# Substitutions in a nanobody against a Flavobacterium antitoxin domain protein

The target was the antitoxin Xre/MbcA/ParS-like toxin-binding domain-containing protein from Flavobacterium.

Target sequence: MEERLEDSGLEVHEPAAVYNYMQTRLPDFNFMERLYNLVSLTEDTLAYWLSITPKTIRTYRKNRDLKLKANTKEQIVMLLLLYKHGEELFGDVKTFESWLAAPNISLGGVAPQQFLNTVNGIRLIDNKLTALAFGENA

Starting nanobody, numbered sequentially along the chain: QVQLQESGGGLVQPGGSLRLSCAASGTLSSVLATGWYRQAPGKERELVASIIIFDITDYAESVEGRFTISRDNVKNTLYLQMNSLKPEDTAMYYCRDERSGSWGQGTQVTVSS

Folding the sequences together gives this model.
């Protein structure tokens, strides 16, 4: 497992993956739309993660020529990478989201989803996923 | 390091359909883009379609609505469904894995009446 971790290419901390997605020709709208449809938690939760209002999310979803600020696109990319990691670990997105929503003792009883409004918080939660992959007390 | 093998090209009439396949010898990257490119005689190679994690896709304007990219990560195979083919779609079609930079050998698509 450890020797193959780098080959997965799915970790939030891998700068090449984040950089490449930031530099793709793929429209910003496609990133926003996929994240919106992927996240089955509330629209308020997604708005909280992106530090925007639900109205702003709905405005973005009507604009196929959307141009996101770099920091917002980076958060969306990092959330997509986190979701891919969680999907692989838990088997599906819905099970991963159940883990995100549940109070976590190692986080002081706070649900992991509360940390996803910052880059450092996303990295923290991704590290927790990596620790789960190697064992309960990693 | 990834070896790619395209198939499914051929001769087809305008309005027809073809499905291209690209079989990979290794794991196609689910984090970096994979895609189909084409090169018509006398033209530069151009991106036709790309796909990344969670099936986020993009298409060249000239093929949008007619072509659909997909992949099967279990079979490590990339597909391009081409509908409503036009003579200007005539080209050698290549798949590429952007992580490794690998190209396939190409498969010829010819659309003529």
């Amino acid at each position: 497992m450890e020797e193959r971790l780098e080959d997965s290419g799915l970790e939030v901390h891998e700068p090449a993956a984040v950089y490449n997605y930031m530099q793709t020709r793929l429209p910003d709208f496609n990133f926003m739309e996929r994240l919106y449809n992927l996240v089955s938690l509330t629209e308020d939760t997604l708005a909280y993660w992106l530090s925007i209002t639900p109205k702003t999310i709905r405005t973005y979803r009507k604009n196929r020529d959307l141009k996101l600020k770099a920091n917002t696109k980076e958060q969306i990319v990092m959330l997509l990478l986190l979701y891919k990691h969680g999907e692989e670990l838990f088997g599906d997105v819905k099970t991963f989201e159940s883990w995100l929503a549940a109070p976590n003792i190692s986080l002081g009883g706070v649900a992991p989803q509360q940390f996803l409004n910052t880059v450092n918080g996303i990295r923290l939660i991704d590290n927790k996923l990596t620790a789960l992959a190697f064992g309960e007390n990693a | 390091q990834v070896q790619l093998q395209e198939s499914g090209g051929g001769l087809v009439q305008p309005g027809g359909s073809l499905r291209l396949s690209c079989a990979a010898s290794g794991t196609l990257s689910s984090v970096l883009a994979t895609g189909w490119y084409r090169q018509a005689p006398g033209k530069e190679r151009e991106l036709v379609a790309s796909i990344i994690i969670f099936d986020i896709t993009d298409y060249a304007e000239s093929v949008e609505g007619r072509f659909t990219i997909s992949r099967d990560n279990v079979k490590n195979t990339l597909y391009l469904q081409m509908n409503s083919l036009k003579p200007e779609d005539t080209a050698m079609y290549y798949c590429r894995d952007e992580r490794s930079g690998s190209w396939g050998q190409g498969t010829q698509v010819t659309v003529s009446s």

All structures and binding effects described here were computed, not measured.

## Ser30 to Leu

When Ser30 to Leu was put into the binder's CDR1, predicted affinity for the target fell. The serine had only grazed the target's Tyr21, Lys84 and Glu88. The leucine candidate could not be placed reliably, so the contacts offered no explanation, and the starting design remained the reference.

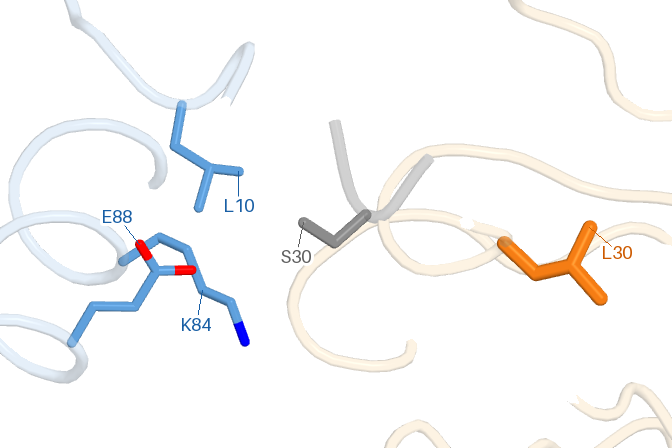
Ser30 to Leu, laid onto the earlier pose, with the old side chain in gray, the new one in orange and the target's Leu10, Lys84 and Glu88 in blue. In every panel, a dashed line is a polar contact in that particular model; the text follows the consensus of the predictions, so the two can differ.

## Phe54 to Ile

Judged against the reference, the Phe54 to Ile candidate had a looser predicted hold on the target. This CDR2 phenylalanine had rested against the target's helical residues Arg34, Leu38, Leu80, Tyr83 and Lys84, with a backbone hydrogen bond to Arg34. Isoleucine gave no dependable pose, perhaps because a smaller, branched side chain could not cover the same surface as a flat ring. Phe54 stayed.

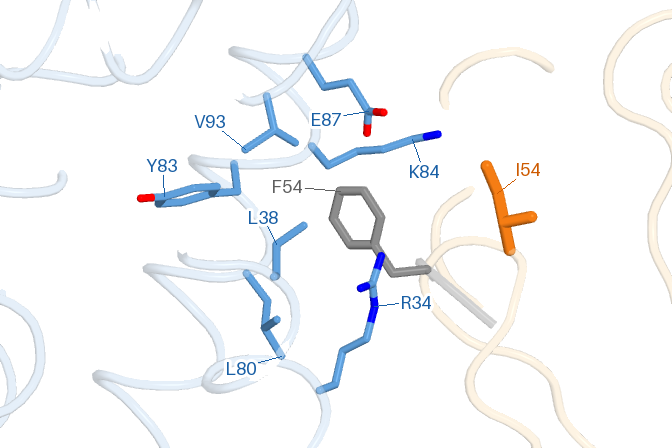
Phe54 to Ile, with target residues including Arg34, Leu38, Leu80 and Tyr83.

## Arg99 to Leu

Changing Arg99 to Leu in CDR3 was a probable impairment to binding. The arginine had brushed the target's Glu6, Asp7 and Ser8, and the candidate's position on the target was uncertain. A positive charge may have suited that acidic stretch, although such faint contacts were thin evidence. Arg99 was kept.

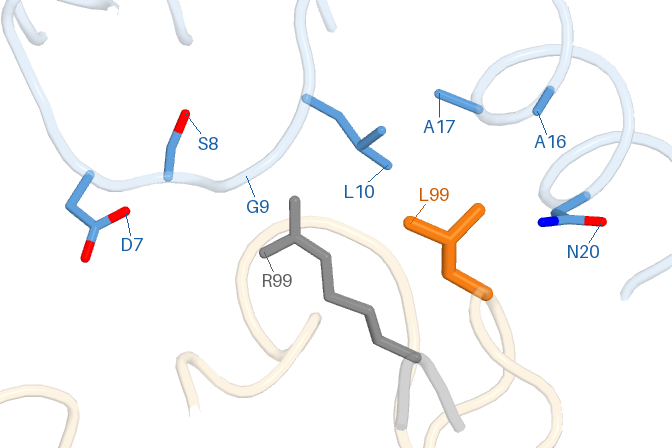
Arg99 to Leu, with target residues including Asp7, Ser8 and Asn20.

## Val31 to Leu

Predicted binding by the Val31 to Leu candidate trailed that of the reference. The CDR1 valine had contributed a backbone hydrogen bond to the target's Tyr21. Leucine could in principle make the same bond, but no trustworthy pose emerged to show what had changed. The substitution was dropped.

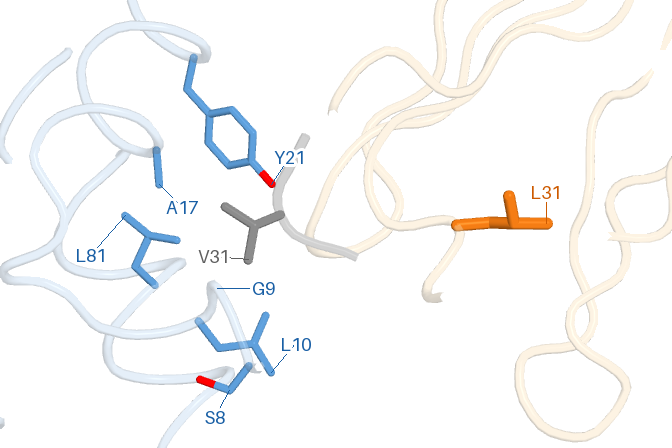
Val31 to Leu, laid onto the earlier pose, with target residues including Ala17, Tyr21 and Leu81.

## Val31 to Tyr and Leu32 to Tyr

The binder with Val31 to Tyr and Leu32 to Tyr was predicted to outbind the reference. Tyr31 kept the backbone bond to the target's Tyr21 and spread across its His13, Glu14, Leu81, Lys84, His85 and Glu88, hydrogen bonding to Glu88 and the backbone of His85. Tyr32 retained the leucine's contacts with the target's Ala17 and Asn20, reached Ala16, and both touched and hydrogen bonded to Glu14.

Tyrosine combines a broad ring with a polar hydroxyl, which plausibly suited this mixed surface. The candidate could not apportion credit between the substitutions, and both entered the new reference.

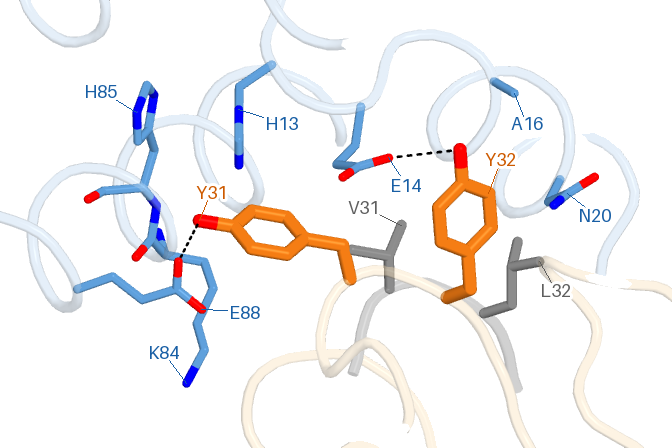
Val31 to Tyr and Leu32 to Tyr, with target residues including Glu14, Asn20, His85 and Glu88.

## Glu98 to Asp

With Glu98 to Asp in the binder, predicted affinity rose. The substitution shortened a CDR3 side chain while keeping its charge. Both versions made only glancing contact with the target's Asn20, which left the gain unexplained. Asp98 was carried forward.

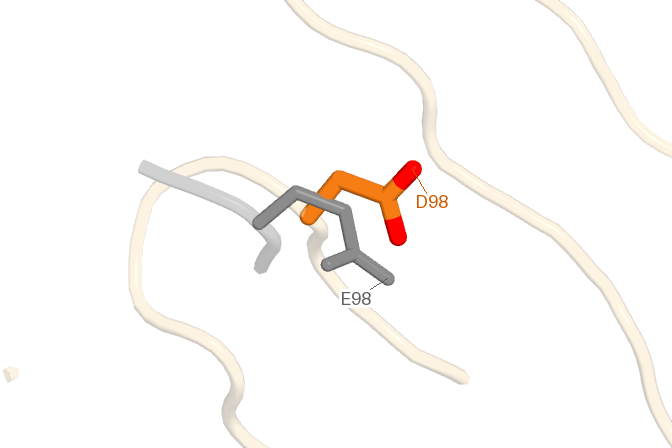
Glu98 to Asp, with no target residue close enough to be drawn.

## Tyr31 to Met

The Tyr31 to Met candidate's modelled hold was far looser than that of the reference. Methionine preserved the backbone bond to the target's Tyr21 and still lay against Leu81, Lys84 and His85. It lost the hydrogen bonds to His85 and Glu88 and no longer reached His13 or Glu14, while the binder's Tyr32 also stopped resting on Glu14. Nonpolar contact alone apparently could not replace the ring and its hydroxyl, so Tyr31 stayed.

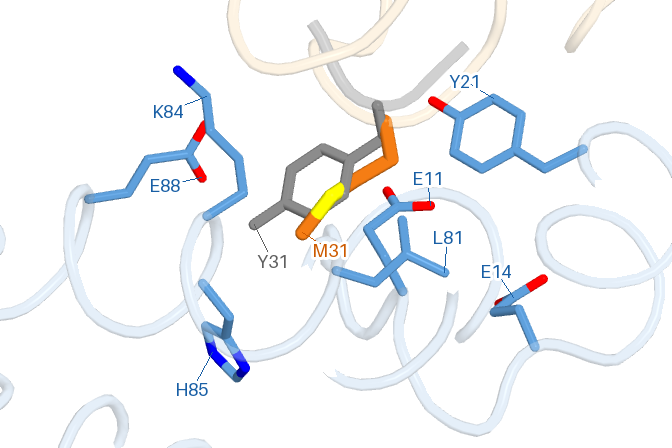
Tyr31 to Met, with target residues including Glu14, Leu81, His85 and Glu88.

## Ile52 to Leu and Asp58 to Val

Ile52 to Leu with Asp58 to Val, both in CDR2, amounted to a probable large impairment. Leu52 kept the target's Tyr21 and Phe31 but lost Leu26. Asp58 had lain against the target's loop residues Leu26 and Pro27, whereas valine merely skimmed Leu26. Farther away, the target's Glu14 lost its contact with the binder's Tyr31 and its salt bridge with Arg99. Either substitution could have been responsible, and neither was kept.

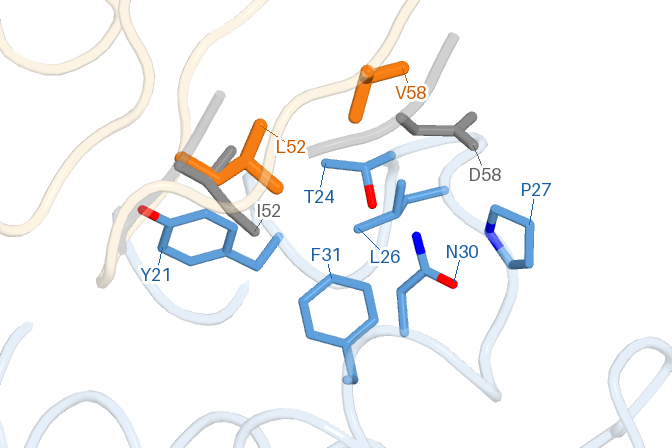
Ile52 to Leu and Asp58 to Val, with target residues including Tyr21, Leu26, Pro27 and Phe31.

## Asp58 to Arg

Computed binding by the Asp58 to Arg candidate fell far behind that of the reference. A short acidic side chain beside the target's Leu26 and Pro27 became a long basic one, and the complex could no longer be modelled with confidence. Either bulk or reversed charge might have disturbed the fit against this loop. Asp58 remained.

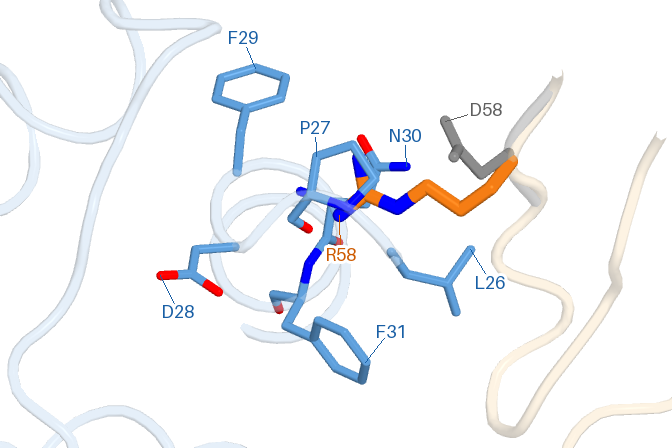
Asp58 to Arg, laid onto the earlier pose, with target residues including Leu26, Pro27 and Asp28.

## Ile52 to Met

The binder with Ile52 to Met was expected to outbind the reference by a wide margin. Like isoleucine, methionine met the target's Tyr21 and Phe31, but it touched Pro27 in place of Leu26. The binder's Ala33 gained a backbone hydrogen bond to Tyr21, and its Asp58 left Leu26. A flexible, unbranched side chain may have settled more easily among the target's rings and let CDR1 seat better. This candidate became the reference.

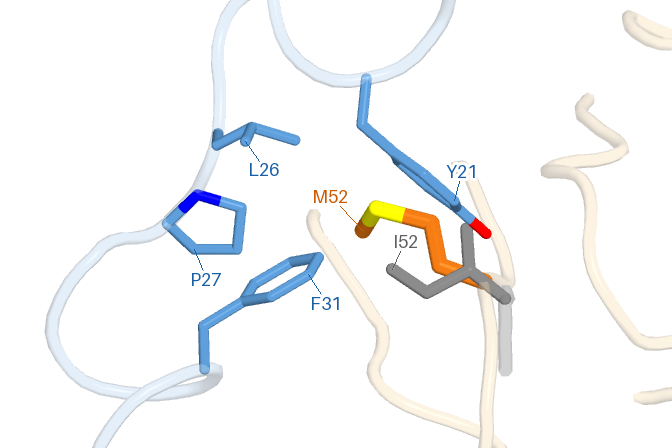
Ile52 to Met, with the target's Tyr21, Leu26, Pro27 and Phe31.

## Met52 to Leu and Asp55 to Gln

When Met52 to Leu and Asp55 to Gln went into CDR2 together, predicted affinity dropped. Leu52 held the target's Tyr21 and Phe31 but missed Pro27. Asp55 had only grazed the target's Arg34, and glutamine found no lasting partner.

The binder's Ile56 and Thr57 lost their contacts with the target's Asn30, and Tyr32 lost Asn20, although Ser30 gained the target's Lys84 and Asp58 regained Leu26. This suggested a shifted fit that could not be assigned to either substitution alone. Both were discarded.

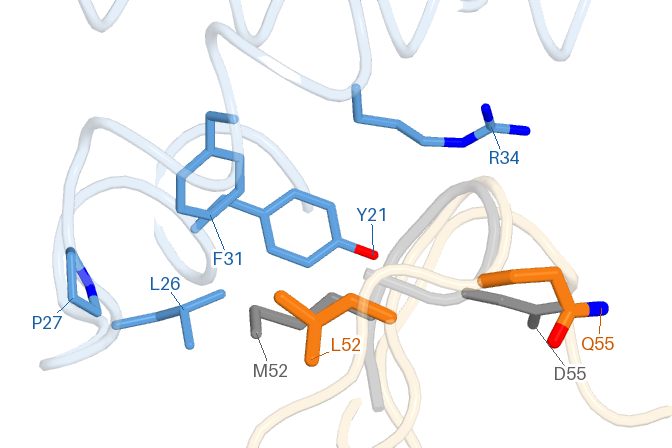
Met52 to Leu and Asp55 to Gln, with target residues including Tyr21, Pro27, Phe31 and Arg34.

## Tyr31 to Arg

Against the reference, the Tyr31 to Arg candidate had a looser computed grip. Arginine formed a salt bridge with the target's Glu88 and still touched Leu81 and His85, but it gave up Glu14, Lys84 and the hydrogen bond to the His85 backbone. Elsewhere, contacts shifted toward the target's Leu26 and away from Asn20, Pro27 and Asn30. Pairing charges evidently did not make up for the ring's wider fit, and Tyr31 was retained.

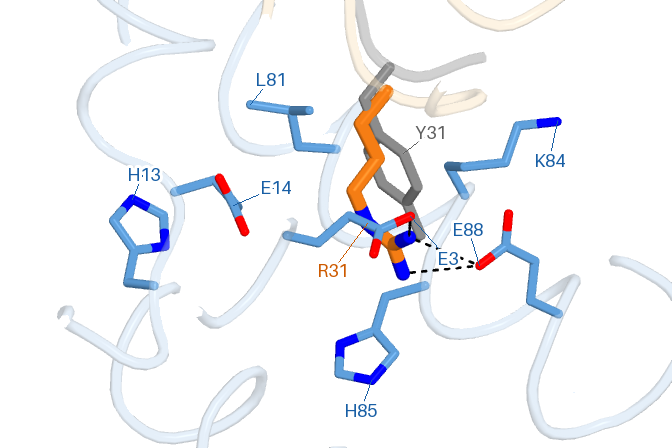
Tyr31 to Arg, with target residues including Leu81, Lys84, His85 and Glu88.

## Tyr31 to Val

Returning Tyr31 to Val was a probable setback for binding. Valine kept only the backbone bond to the target's Tyr21 and contact with Leu81, and the binder's Ala33 lost its own bond to Tyr21. Because Tyr32 was still present, this reversal showed that Tyr31 mattered in its own right in these models. Its contacts did not explain why valine cost less than methionine had against an earlier reference. The tyrosine stayed.

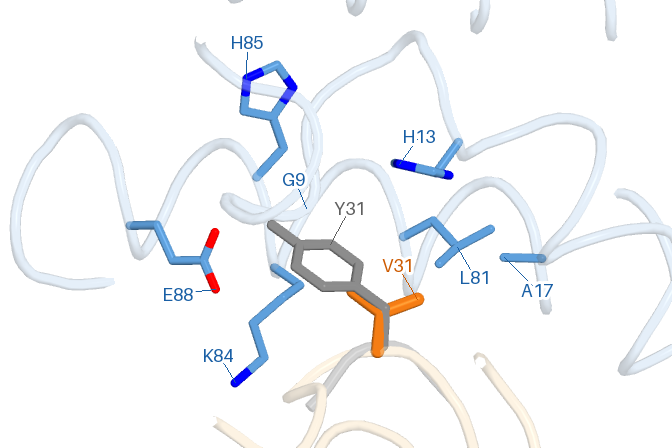
Tyr31 to Val, with target residues including Leu81, Lys84, His85 and Glu88.

## Tyr32 to Gln

Modelled binding by the Tyr32 to Gln candidate fell short of the reference. The tyrosine had covered the target's Glu14, Ala16, Ala17 and Asn20, hydrogen bonding to Glu14 and the Ala17 backbone. Glutamine touched Ala17 and bonded to Asn20 instead. The binder's Ala33 bond to Tyr21 also disappeared, and CDR2 traded the target's Pro27 and Asn30 for Leu26. The ring's coverage and reach to Glu14 seemed to matter more than polarity alone, so Tyr32 was kept.

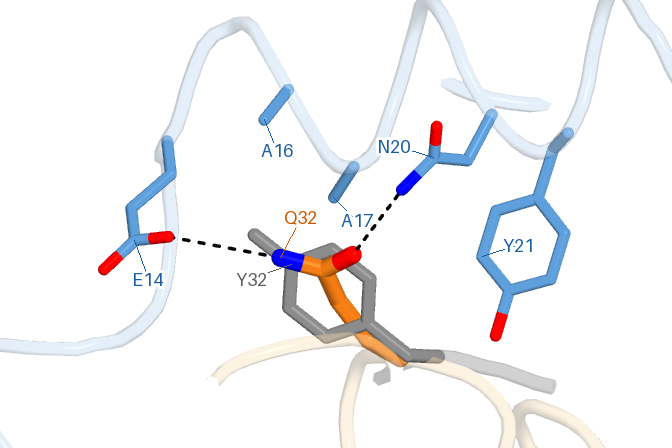
Tyr32 to Gln, with target residues including Glu14, Ala16, Ala17 and Asn20.

## Asp58 to Asn

The binder with Asp58 to Asn was predicted to underperform the reference badly. In this reference, Asp58 formed a salt bridge with the target's Arg25 and rested on Pro27. Asparagine lost both and lay against Leu26, as did the binder's Ile56. Contacts from the binder's Tyr32, Ala33 and Met52 were lost too.

Asparagine is nearly the same size as aspartate but neutral, so the result pointed to a need for negative charge, in keeping with the valine and arginine candidates. Asp58 stayed.

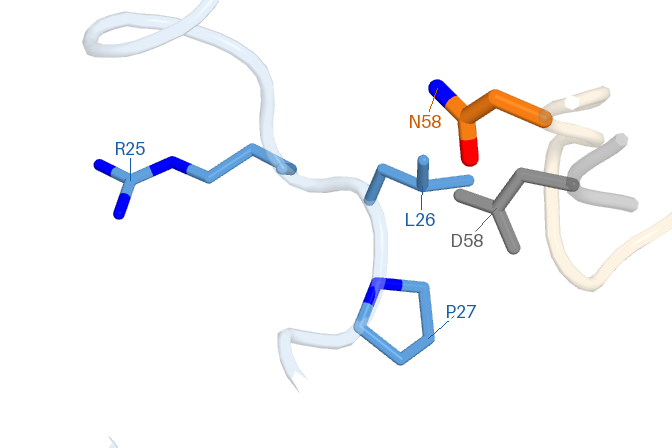
Asp58 to Asn, with the target's Arg25, Leu26 and Pro27.

## Tyr31 to Lys

Putting Tyr31 to Lys into the binder lowered its predicted affinity. Lysine kept the backbone bond to the target's Tyr21 and stretched along Glu14, Leu81, Lys84 and His85, but it lost the hydrogen bonds to His85 and Glu88. Contacts elsewhere with the target's Asn20, Pro27 and Asn30 gave way to new ones with Lys84 and Leu26. Length without tyrosine's hydrogen bonds appeared insufficient, and the reference stood.

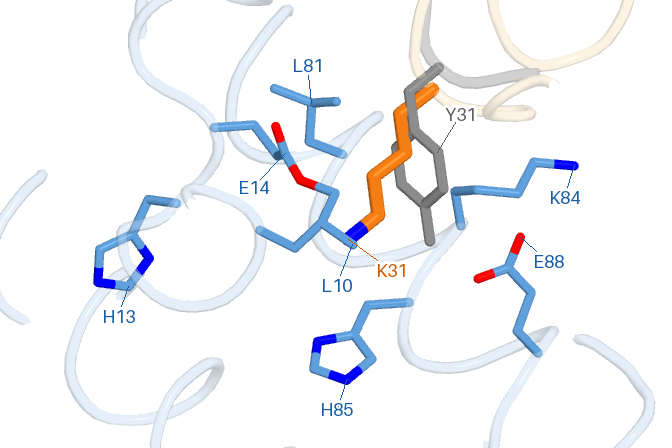
Tyr31 to Lys, with target residues including Glu14, Lys84, His85 and Glu88.

## Ile56 to Arg and Asp98 to Glu

Judged against the reference, the candidate with Ile56 to Arg and Asp98 to Glu had a far looser predicted hold. Ile56 in CDR2 had nestled against the target's Asn30, Phe31 and Arg34, while Asp98 only brushed Asn20. The candidate yielded no credible pose. A positive charge near the target's Arg34 may have been unwelcome, but Glu98 had already been disfavored on its own, so Arg56 could not be singled out. Neither was adopted.

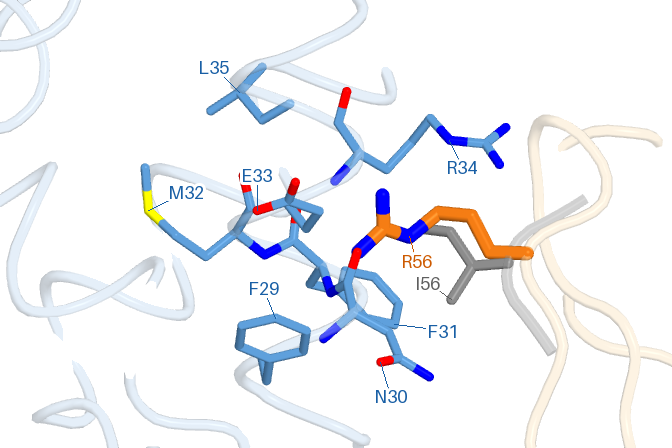
Ile56 to Arg, laid onto the earlier pose, with target residues including Asn30, Phe31 and Arg34.

## The best design and what the target favored

The best design carried Val31 to Tyr, Leu32 to Tyr, Ile52 to Met and Glu98 to Asp. It was predicted to bind far better than the starting nanobody, with a confidently modelled interface.

Final sequence: QVQLQESGGGLVQPGGSLRLSCAASGTLSSYYATGWYRQAPGKERELVASIMIFDITDYAESVEGRFTISRDNVKNTLYLQMNSLKPEDTAMYYCRDDRSGSWGQGTQVTVSS

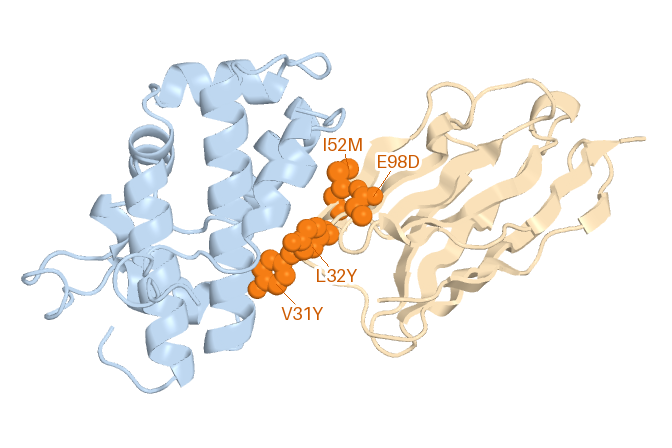
The final complex, with the target in pale blue, the binder in pale orange and the side chains that differ from the start as orange spheres.

CDR1 and CDR2 carried most of the interface. In CDR1, the predictions favored tyrosines, whose rings covered the target while their hydroxyls offered hydrogen bonds: Tyr31 toward the target's His85 and Glu88, and Tyr32 toward its Glu14. The target's Tyr21 was a hub, bonded to the backbone of binder positions 31, 33 and 53.

In CDR2, they favored a flexible methionine at 52 against the target's Tyr21, Pro27 and Phe31, an aromatic ring at 54 against its Leu38, Leu80 and Tyr83, and a negative charge at 58 facing its Arg25. The binder's Ile53 and Ile56 added nonpolar contact, and Thr57 a backbone bond to the target's Asn30, though none was varied alone. In CDR3, they favored Arg99, which paired with the target's Glu14, and Asp98, for reasons the contacts did not reveal.

The predictions argued against leucine at 30 or 99, aliphatic or basic replacements for Tyr31, glutamine at 32, isoleucine at 54 and any loss of the charge at 58. Leucine at 52 and arginine at 56 also deserved caution, although each was tested only alongside another substitution.